# Editing a minibinder against a YlbF family regulator

The starting design was an 84-residue helical minibinder directed at a YlbF family regulator from Oscillospiraceae, or possibly one domain of that protein. All structures and binding outcomes described here were computed, not measured.

Target sequence: MNNNDAIFEKARELGELIKASDVRQRSEEASKALLSDETAKGLIDSYNKLREDKMAEFTEKQPTQEEAQEVNNVLQAEFEKMAENDIIKEYLEAARSYEMVLGQMDSILKHFIVGEQENQCGEGGCATCGGCH

Starting binder sequence: SSPRFLAMIMIFQLEDRLEESREEGDEEGARDVEELIRLIERLKASGRASEAEKFQIRRQYRRVFPDLPADYDFFRFLLSALLR

Binder helix 1 laid Phe5, Leu6, Met8, Ile9 and Phe12 along the target between Met55 and Asn72. In helix 4, Phe74 and Phe77 covered a largely hydrophobic target patch including Tyr47, Leu75, Phe79 and Met82, while Asp73 paired with target Arg96. Helix 3 presented Arg59 and Arg62 to an acidic region around target Glu99 and Asp106.

Each mutant was built from, and compared with, the best design up to that point, called the baseline.

## L6E + F12M + L68M + A70D

Binder Leu6 rested on target Met55, Phe12 on Gln65 and Ala68, and Leu68 on Arg96 and Glu99, while Ala70 grazed Arg96. The mutant was predicted to bind far less avidly than the baseline. It could not be placed reliably on the target. A charge beside Met55 or the loss of the aromatic ring may have contributed.

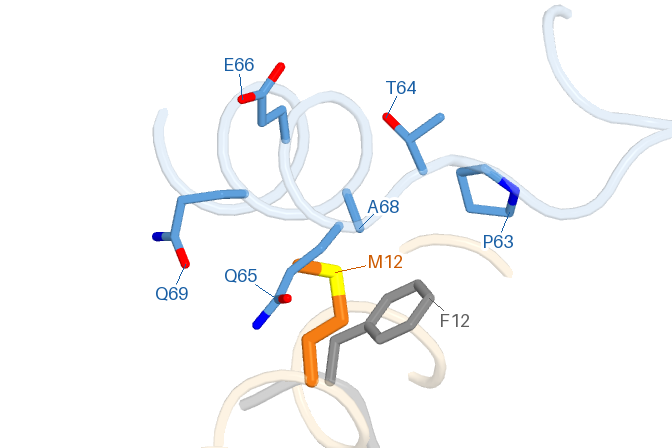
F12M overlaid on the baseline pose near target Pro63, Gln65 and Ala68, with the old side chain gray, the new one orange and target residues blue. Throughout, dashed lines are the polar contacts of just the one model drawn; the text goes by what most predictions agree on, which may be fewer bonds.

## L78D

Binder Leu78, in helix 4, only brushed target Tyr47 and Arg51. Modelling marked L78D as probably a much worse binder. No dependable pose emerged. Aspartate is a poor helix former, but the contacts did not explain so large an effect, particularly with a positive charge nearby.

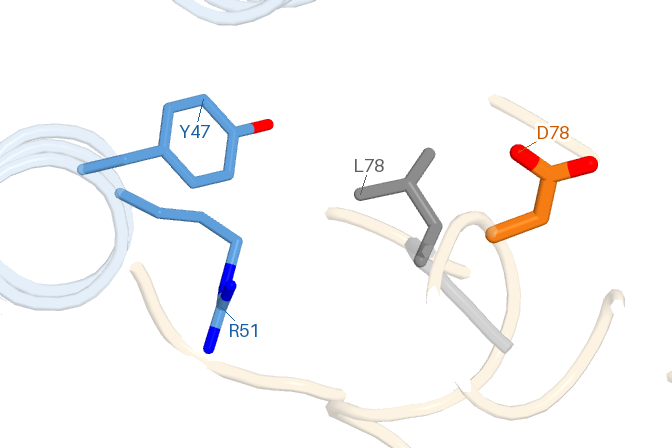
L78D overlaid on the baseline pose beside target Tyr47 and Arg51.

## R76T

Binder Arg76, also in helix 4, lightly touched target Ala95 and Glu99. Set against the baseline, R76T was a weaker predicted binder. Thr76 made no consistent contact, and the result was unfavorable even though binder Arg63 no longer sat close to the like-charged target Lys110. The long arginine may have supplied a useful attraction to Glu99.

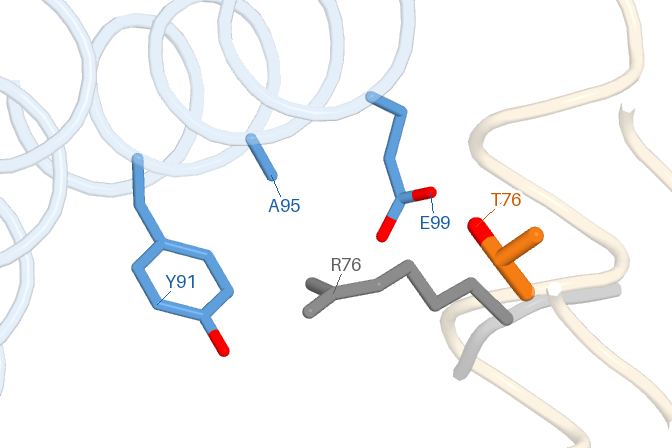
R76T with target Tyr91, Ala95 and Glu99.

## F55N + R59K + A70G + F74V

Binder Phe55 had no regular target partner, Arg59 paired with target Asp106, Ala70 grazed Arg96, and Phe74 covered Leu75, Gln76 and Phe79. This mutant was expected to bind much less tightly than the baseline. Its placement was uncertain. Valine would fill less of the hydrophobic patch than phenylalanine, one possible cause among the combined edits.

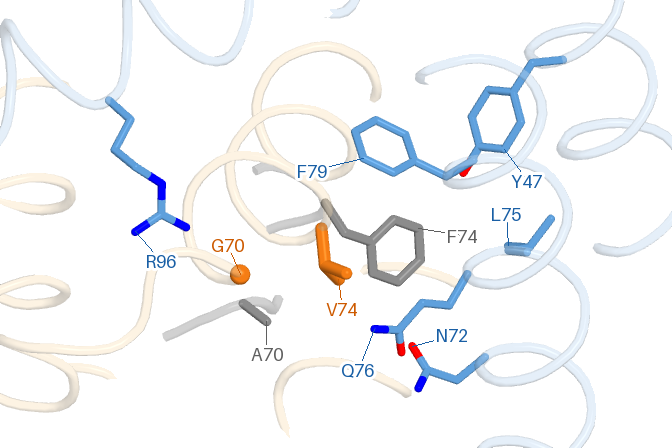
F74V and A70G overlaid on the baseline pose near target Leu75, Gln76, Phe79 and Arg96.

## S1A + R62I + R63N + R76Y

Binder Ser1 had no steady partner, Arg62 formed salt bridges with target Glu99 and Asp106, Arg63 lay near Lys110, and Arg76 brushed Ala95 and Glu99. The prediction indicated a far poorer binder. No convincing complex was obtained. Removing arginines that faced the acidic region probably outweighed any relief of repulsion from Lys110.

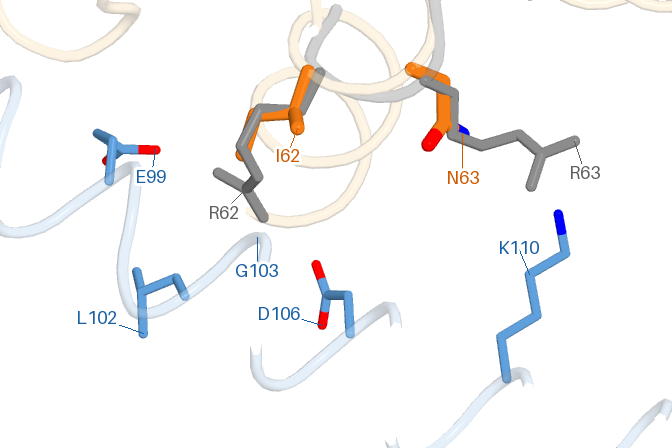
R62I and R63N overlaid on the baseline pose near target Glu99, Asp106 and Lys110.

## S2I + E28T + R59I + D71S

Binder Ser2 hydrogen-bonded to target Glu52 and Arg59 paired with Asp106, whereas Glu28 and Asp71 lacked steady contacts. Relative to the baseline, predicted binding was far weaker. The pose was unresolved. Isoleucine could reproduce neither polar interaction, which may account for part of the decline.

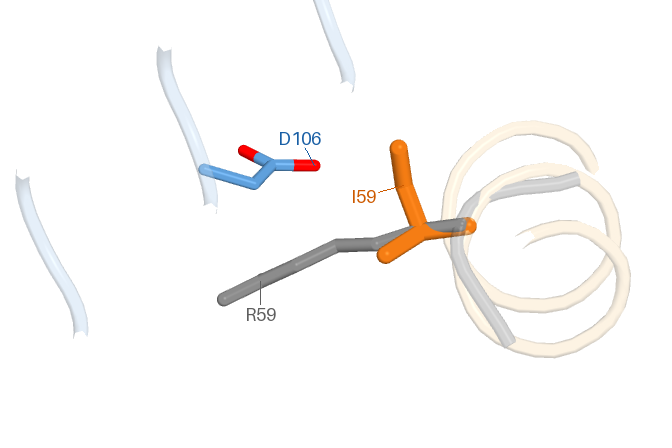
R59I overlaid on the baseline pose beside target Asp106.

## S2A + F12N + R58H + D73W

Binder Ser2 bonded to target Glu52, Phe12 lay on Gln65 and Ala68, and Arg58 had no regular partner. Asp73 sat against target Phe79 and Leu92 and paired with Arg96. The mutant was predicted to bind far less avidly. No reliable arrangement was found. Tryptophan may have crowded the site while forfeiting the salt bridge, although the other edits could equally have been responsible.

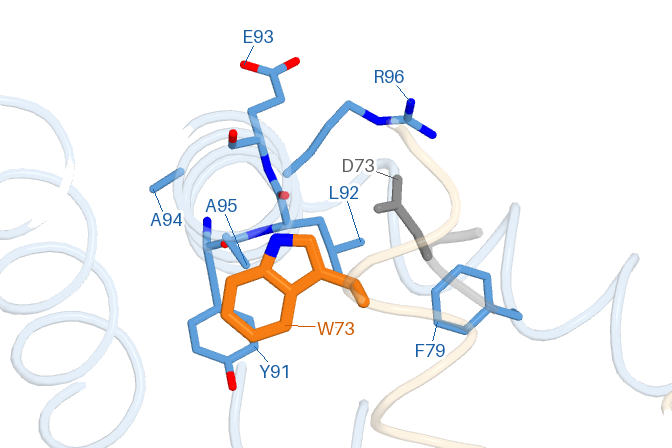
D73W overlaid on the baseline pose among target Phe79, Leu92 and Arg96.

## F12Y

Binder Phe12, in helix 1, rested on target Gln65 and Ala68. Modelling marked F12Y as probably a better binder, and it became the baseline. Tyr12 kept those contacts and also reached target Thr64, while binder Asp73 lost touch with Leu92. Tyrosine plausibly suited this partly polar loop edge because it preserved the ring and added a hydroxyl.

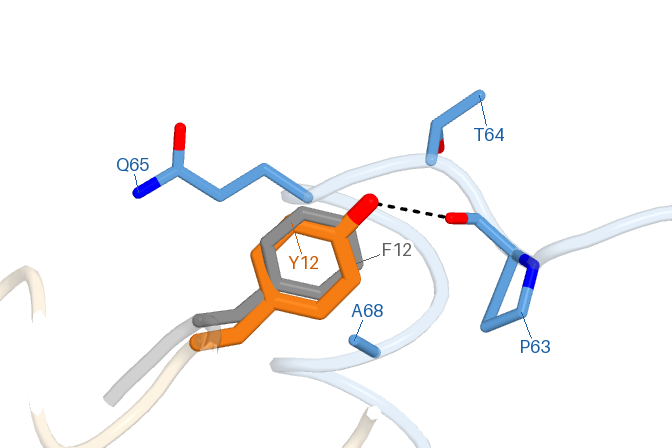
F12Y with target Pro63, Thr64, Gln65 and Ala68.

## S1G + Y12F + R76Y + F77I

Binder Ser1 grazed target Glu52 and Met55, Tyr12 covered Thr64, Gln65 and Ala68, Arg76 brushed Ala95 and Glu99, and Phe77 lay on Tyr47, Phe79 and Met82. Set against the baseline, the mutant was a far weaker predicted binder. Its position could not be established. Besides reversing the preceding gain, it shrank a central hydrophobic side chain, which may have compounded the loss.

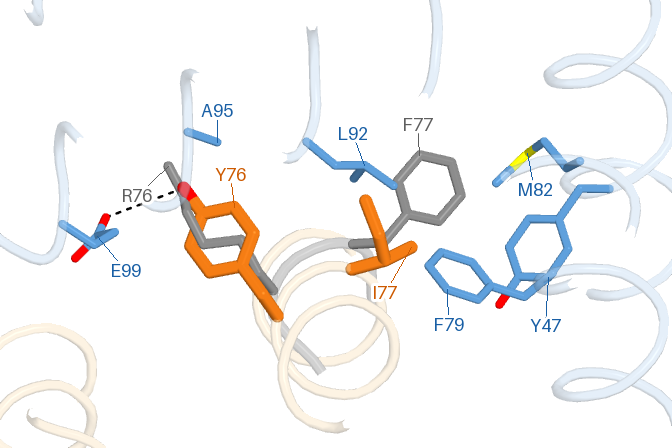
F77I and R76Y with target Tyr47, Phe79, Met82 and Glu99.

## L6P

In this baseline, binder Leu6 leaned on target Arg51. L6P was expected to bind less tightly. Pro6 only grazed Arg51, and binder Gln13 lost its hydrogen bond to target Asn72, although Asp73 regained Leu92. Proline lacks a backbone amide hydrogen and may have distorted helix 1 as well as offering less reach.

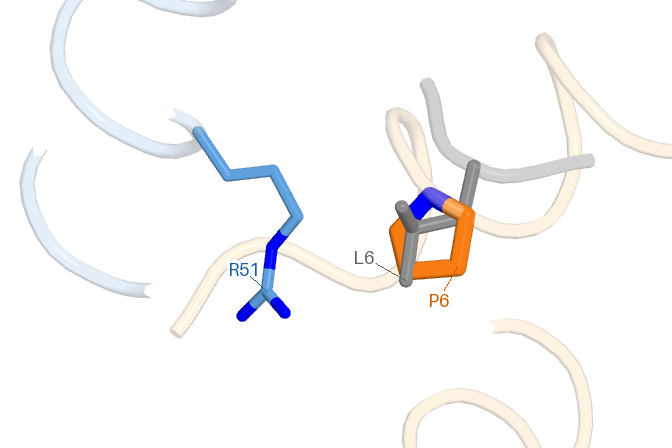
L6P beside target Arg51.

## R63D + Y72N + F74I + R76Y

Binder Arg63 lay near target Lys110, Tyr72 had no steady partner, Phe74 covered Leu75, Gln76 and Phe79, and Arg76 brushed Ala95 and Glu99. The prediction pointed to a much worse binder. No trustworthy pose was produced. Any benefit from an acid near Lys110 was presumably outweighed, perhaps by losing the ring at position 74 or the charge at 76.

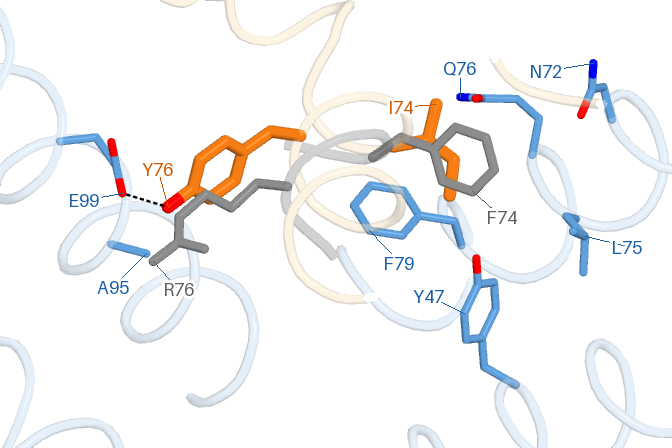
F74I and R76Y with target Leu75, Gln76, Phe79 and Glu99.

## M8Q + A70K + F74Y + L78E

Binder Met8 rested on target Gln62 and Pro63, Ala70 had no regular contact, Phe74 covered Leu75, Gln76 and Phe79, and Leu78 grazed Tyr47. Compared with the baseline, this mutant was a stronger predicted binder, and all four edits were carried forward.

Gln8 kept the methionine's contacts, and Lys70 leaned on target Arg96. Tyr74 retained its packing and added a hydrogen bond to target Asn72. Glu78 lay against target Tyr47, hydrogen-bonded to it and formed a salt bridge with Arg51. Binder Phe5 exchanged target Val71 for Lys61 and Gln62, and Ile9 reached Met55. The new polar bonds around the hydrophobic patch were a plausible source of the gain, though no edit was isolated.

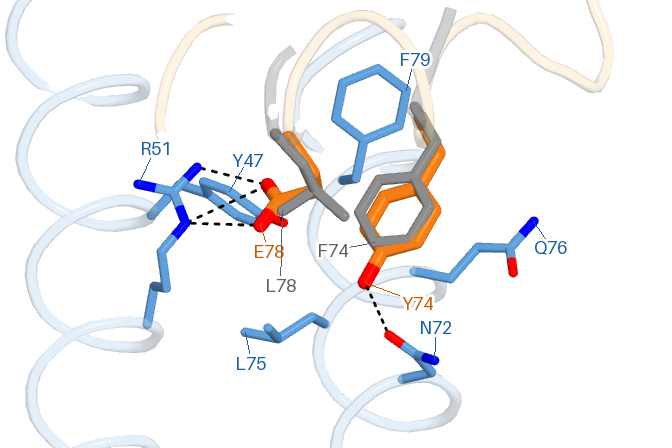
F74Y and L78E with target Tyr47, Arg51, Asn72 and Phe79.

## F5Y + I9A + F77L + R84H

Binder Phe5 lay against target Phe58, Thr59 and the Lys61–Pro63 segment, Ile9 against Met55, Ala68 and Val71, and Phe77 against Ile44, Tyr47, Phe79 and Met82. Arg84 had no steady partner. The mutant was predicted to bind far less avidly than the baseline.

The pose shifted: Tyr5 moved onto target Met55 and Val71, Ala9 made only glancing contact, Leu77 kept just Phe79, and His84 remained unengaged. The binder's Asp73 lost its salt bridge to target Arg96, and its Tyr12 lost a hydrogen bond that the baseline made to the Pro63 backbone. The smaller side chains probably left both hydrophobic surfaces underfilled.

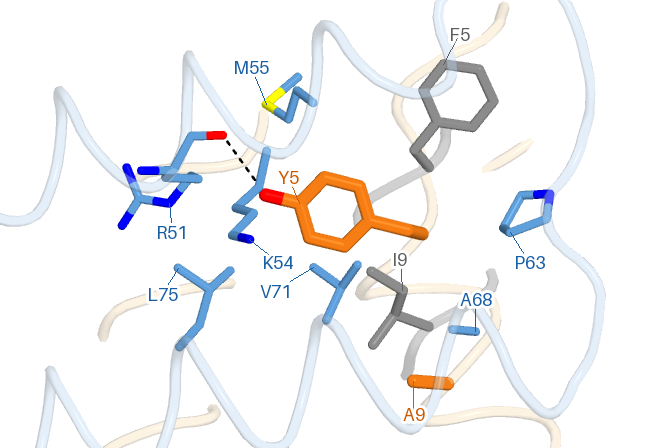
F5Y and I9A with target Met55, Pro63, Ala68 and Val71.

## S1R + Q13H + D73V + Y74M

Binder Ser1 grazed target Glu52 and Met55, Gln13 touched Asn72, Asp73 paired with Arg96 beside Phe79, and Tyr74 bonded to Asn72 while covering Leu75, Gln76 and Phe79. Modelling marked the mutant as probably a worse binder. Arg1 and His13 made only slight contacts. Val73 lay on target Phe79 and Leu92, and Met74 preserved the tyrosine's packing, but the salt bridge and hydrogen bond were gone. Hydrophobic contact apparently did not replace them.

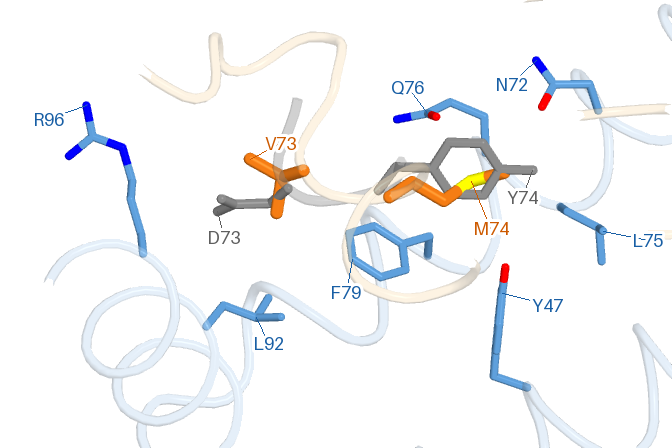
Y74M and D73V with target Asn72, Phe79, Leu92 and Arg96.

## L6G + Y12F + D73A + E78R

Binder Leu6 brushed target Arg51 and Met55, Tyr12 bonded to the Pro63 backbone, Asp73 paired with Arg96, and Glu78 engaged Tyr47 and Arg51. Set against the baseline, predicted binding was much weaker. The binder shifted, with Gly6 grazing target Met55 and Arg78 grazing Asn72. Phe12 and Ala73 still packed against the target but lacked their predecessors' polar bonds. Those losses, and a positive charge where Arg51 had met an acid, were likely contributors.

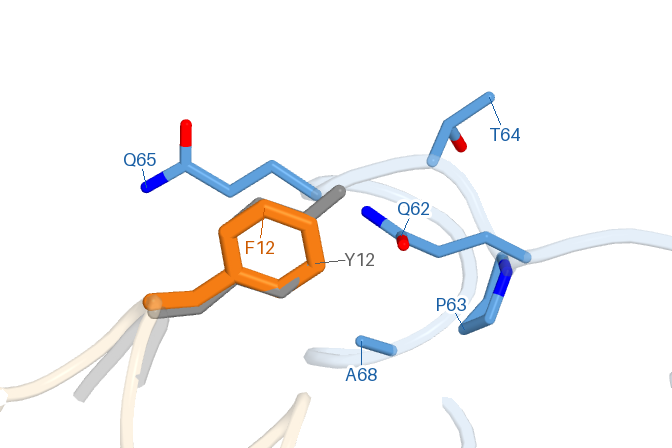
Y12F with target Pro63, Thr64, Gln65 and Ala68.

## I9P + R62T + K70Y + F77G

Binder Ile9 touched target Met55, Ala68 and Val71, Arg62 paired with Glu99 and Asp106, Lys70 leaned on Arg96, and Phe77 covered Ile44, Tyr47, Phe79 and Met82. The mutant was expected to bind far less tightly. It adopted a different pose, with Thr62 against target Arg51 and Met55 and only glancing contacts from Pro9, Tyr70 and Gly77. Proline and glycine probably disturbed their helices while removing hydrophobic anchors.

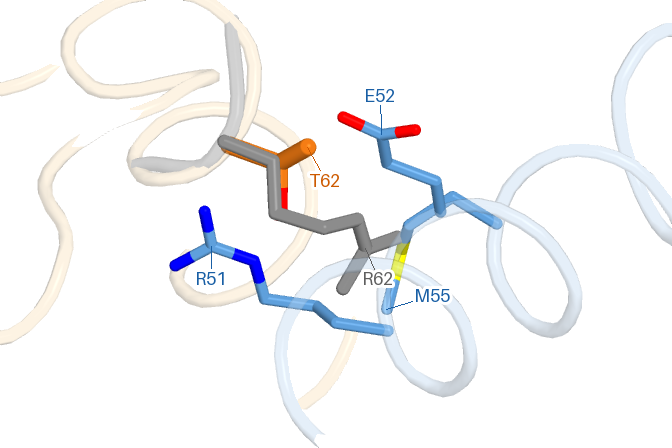
R62T with target Arg51, Glu52 and Met55, with the old binder overlaid on the new pose.

## I9N + P69Q + D73S + E78D

Binder Ile9 lay on target Met55, Ala68 and Val71, Pro69 grazed Arg96, Asp73 paired with Arg96, and Glu78 engaged Tyr47 and Arg51. The prediction indicated a poorer binder. Asn9 touched target Ala68 and Asn72 but left Met55 and Val71, Gln69 still grazed Arg96, and Ser73 kept Phe79 without the salt bridge. Asp78 preserved the glutamate's interactions, so insufficient reach was an unlikely explanation for the earlier L78D result. Here the changes at positions 9 and 73 seemed the likelier causes.

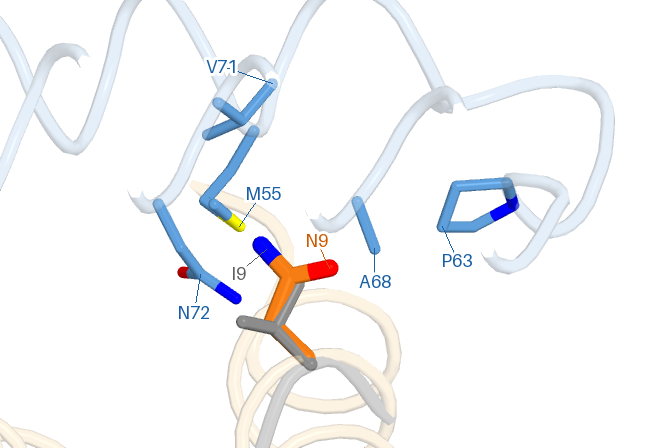
I9N with target Met55, Ala68, Val71 and Asn72.

## I9M + Q13A + F55Y + P66A

Binder Ile9 rested on target Met55, Ala68 and Val71, and Gln13 on Asn72. Phe55 and Pro66, in helix 3, had no steady contacts. Relative to the baseline, the mutant was a stronger predicted binder, and its edits were retained.

Met9 spanned target Ala68, Val71 and Asn72, Ala66 grazed Met100, and Ala13 and Tyr55 had no regular partners. Binder Asp16 and Asp71 gained hydrogen bonds to target Gln65 and Gln76, respectively, while Phe5 and Gln8 gave up some loop contacts. The flexible methionine may have fitted better, or replacing proline may have steadied helix 3, but these effects were not separated.

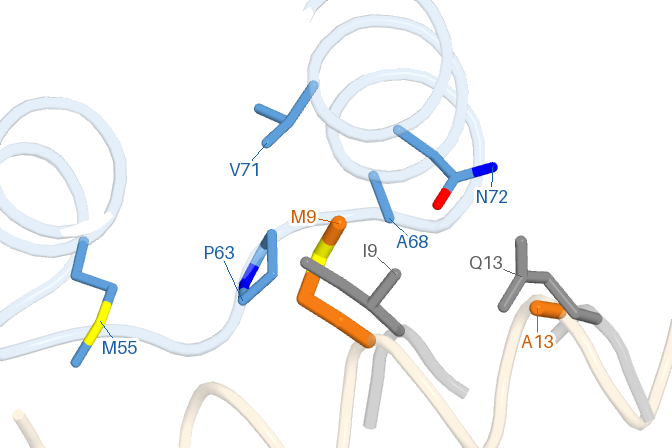
I9M and Q13A with target Ala68, Val71 and Asn72.

## The resulting design

The best design overall carried M8Q + I9M + F12Y + Q13A + F55Y + P66A + A70K + F74Y + L78E. It was predicted to bind far better than the starting design, with a confidently modelled interface.

Final binder sequence: SSPRFLAQMMIYALEDRLEESREEGDEEGARDVEELIRLIERLKASGRASEAEKYQIRRQYRRVFADLPKDYDYFRFELSALLR

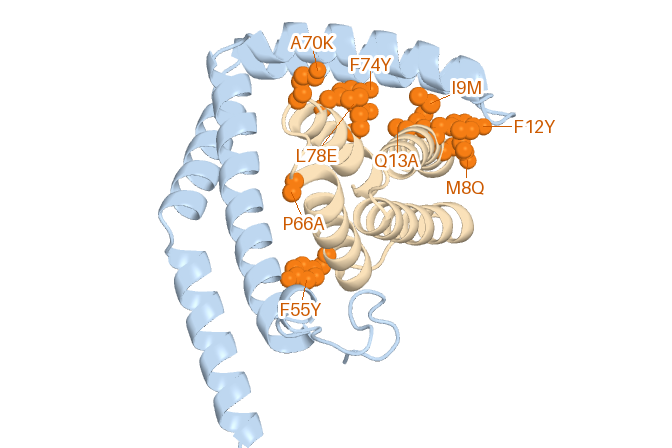
The final complex, with the target pale blue, the binder pale orange and side chains that differ from the start as orange spheres.

## What the predictions favor

The predictions favored hydrophobic anchors bordered by matched polar groups. In binder helix 1, this meant Phe5 against target Met55, Phe58 and Pro63, leucine at position 6, a sizeable nonpolar residue at 9 over Ala68 and Val71, and tyrosine at 12 by the Pro63 loop. Only the Tyr12 gain was shown by a single edit.

In helix 4, the preferred set was Phe77 on target Ile44, Tyr47, Phe79 and Met82, Tyr74 on Leu75 and Phe79 with a bond to Asn72, Asp73 facing Arg96, and Glu78 facing Tyr47 and Arg51. The target's acidic region around Glu99 and Asp106 was best met by arginines at binder positions 59, 62 and 76.

The predictions disfavored shrinking the anchors, removing or reversing paired charges, and introducing proline or glycine into interface helices, although most of this evidence came from combined edits. Even light contacts deserved caution, since L78D and R76T each weakened predicted binding on their own.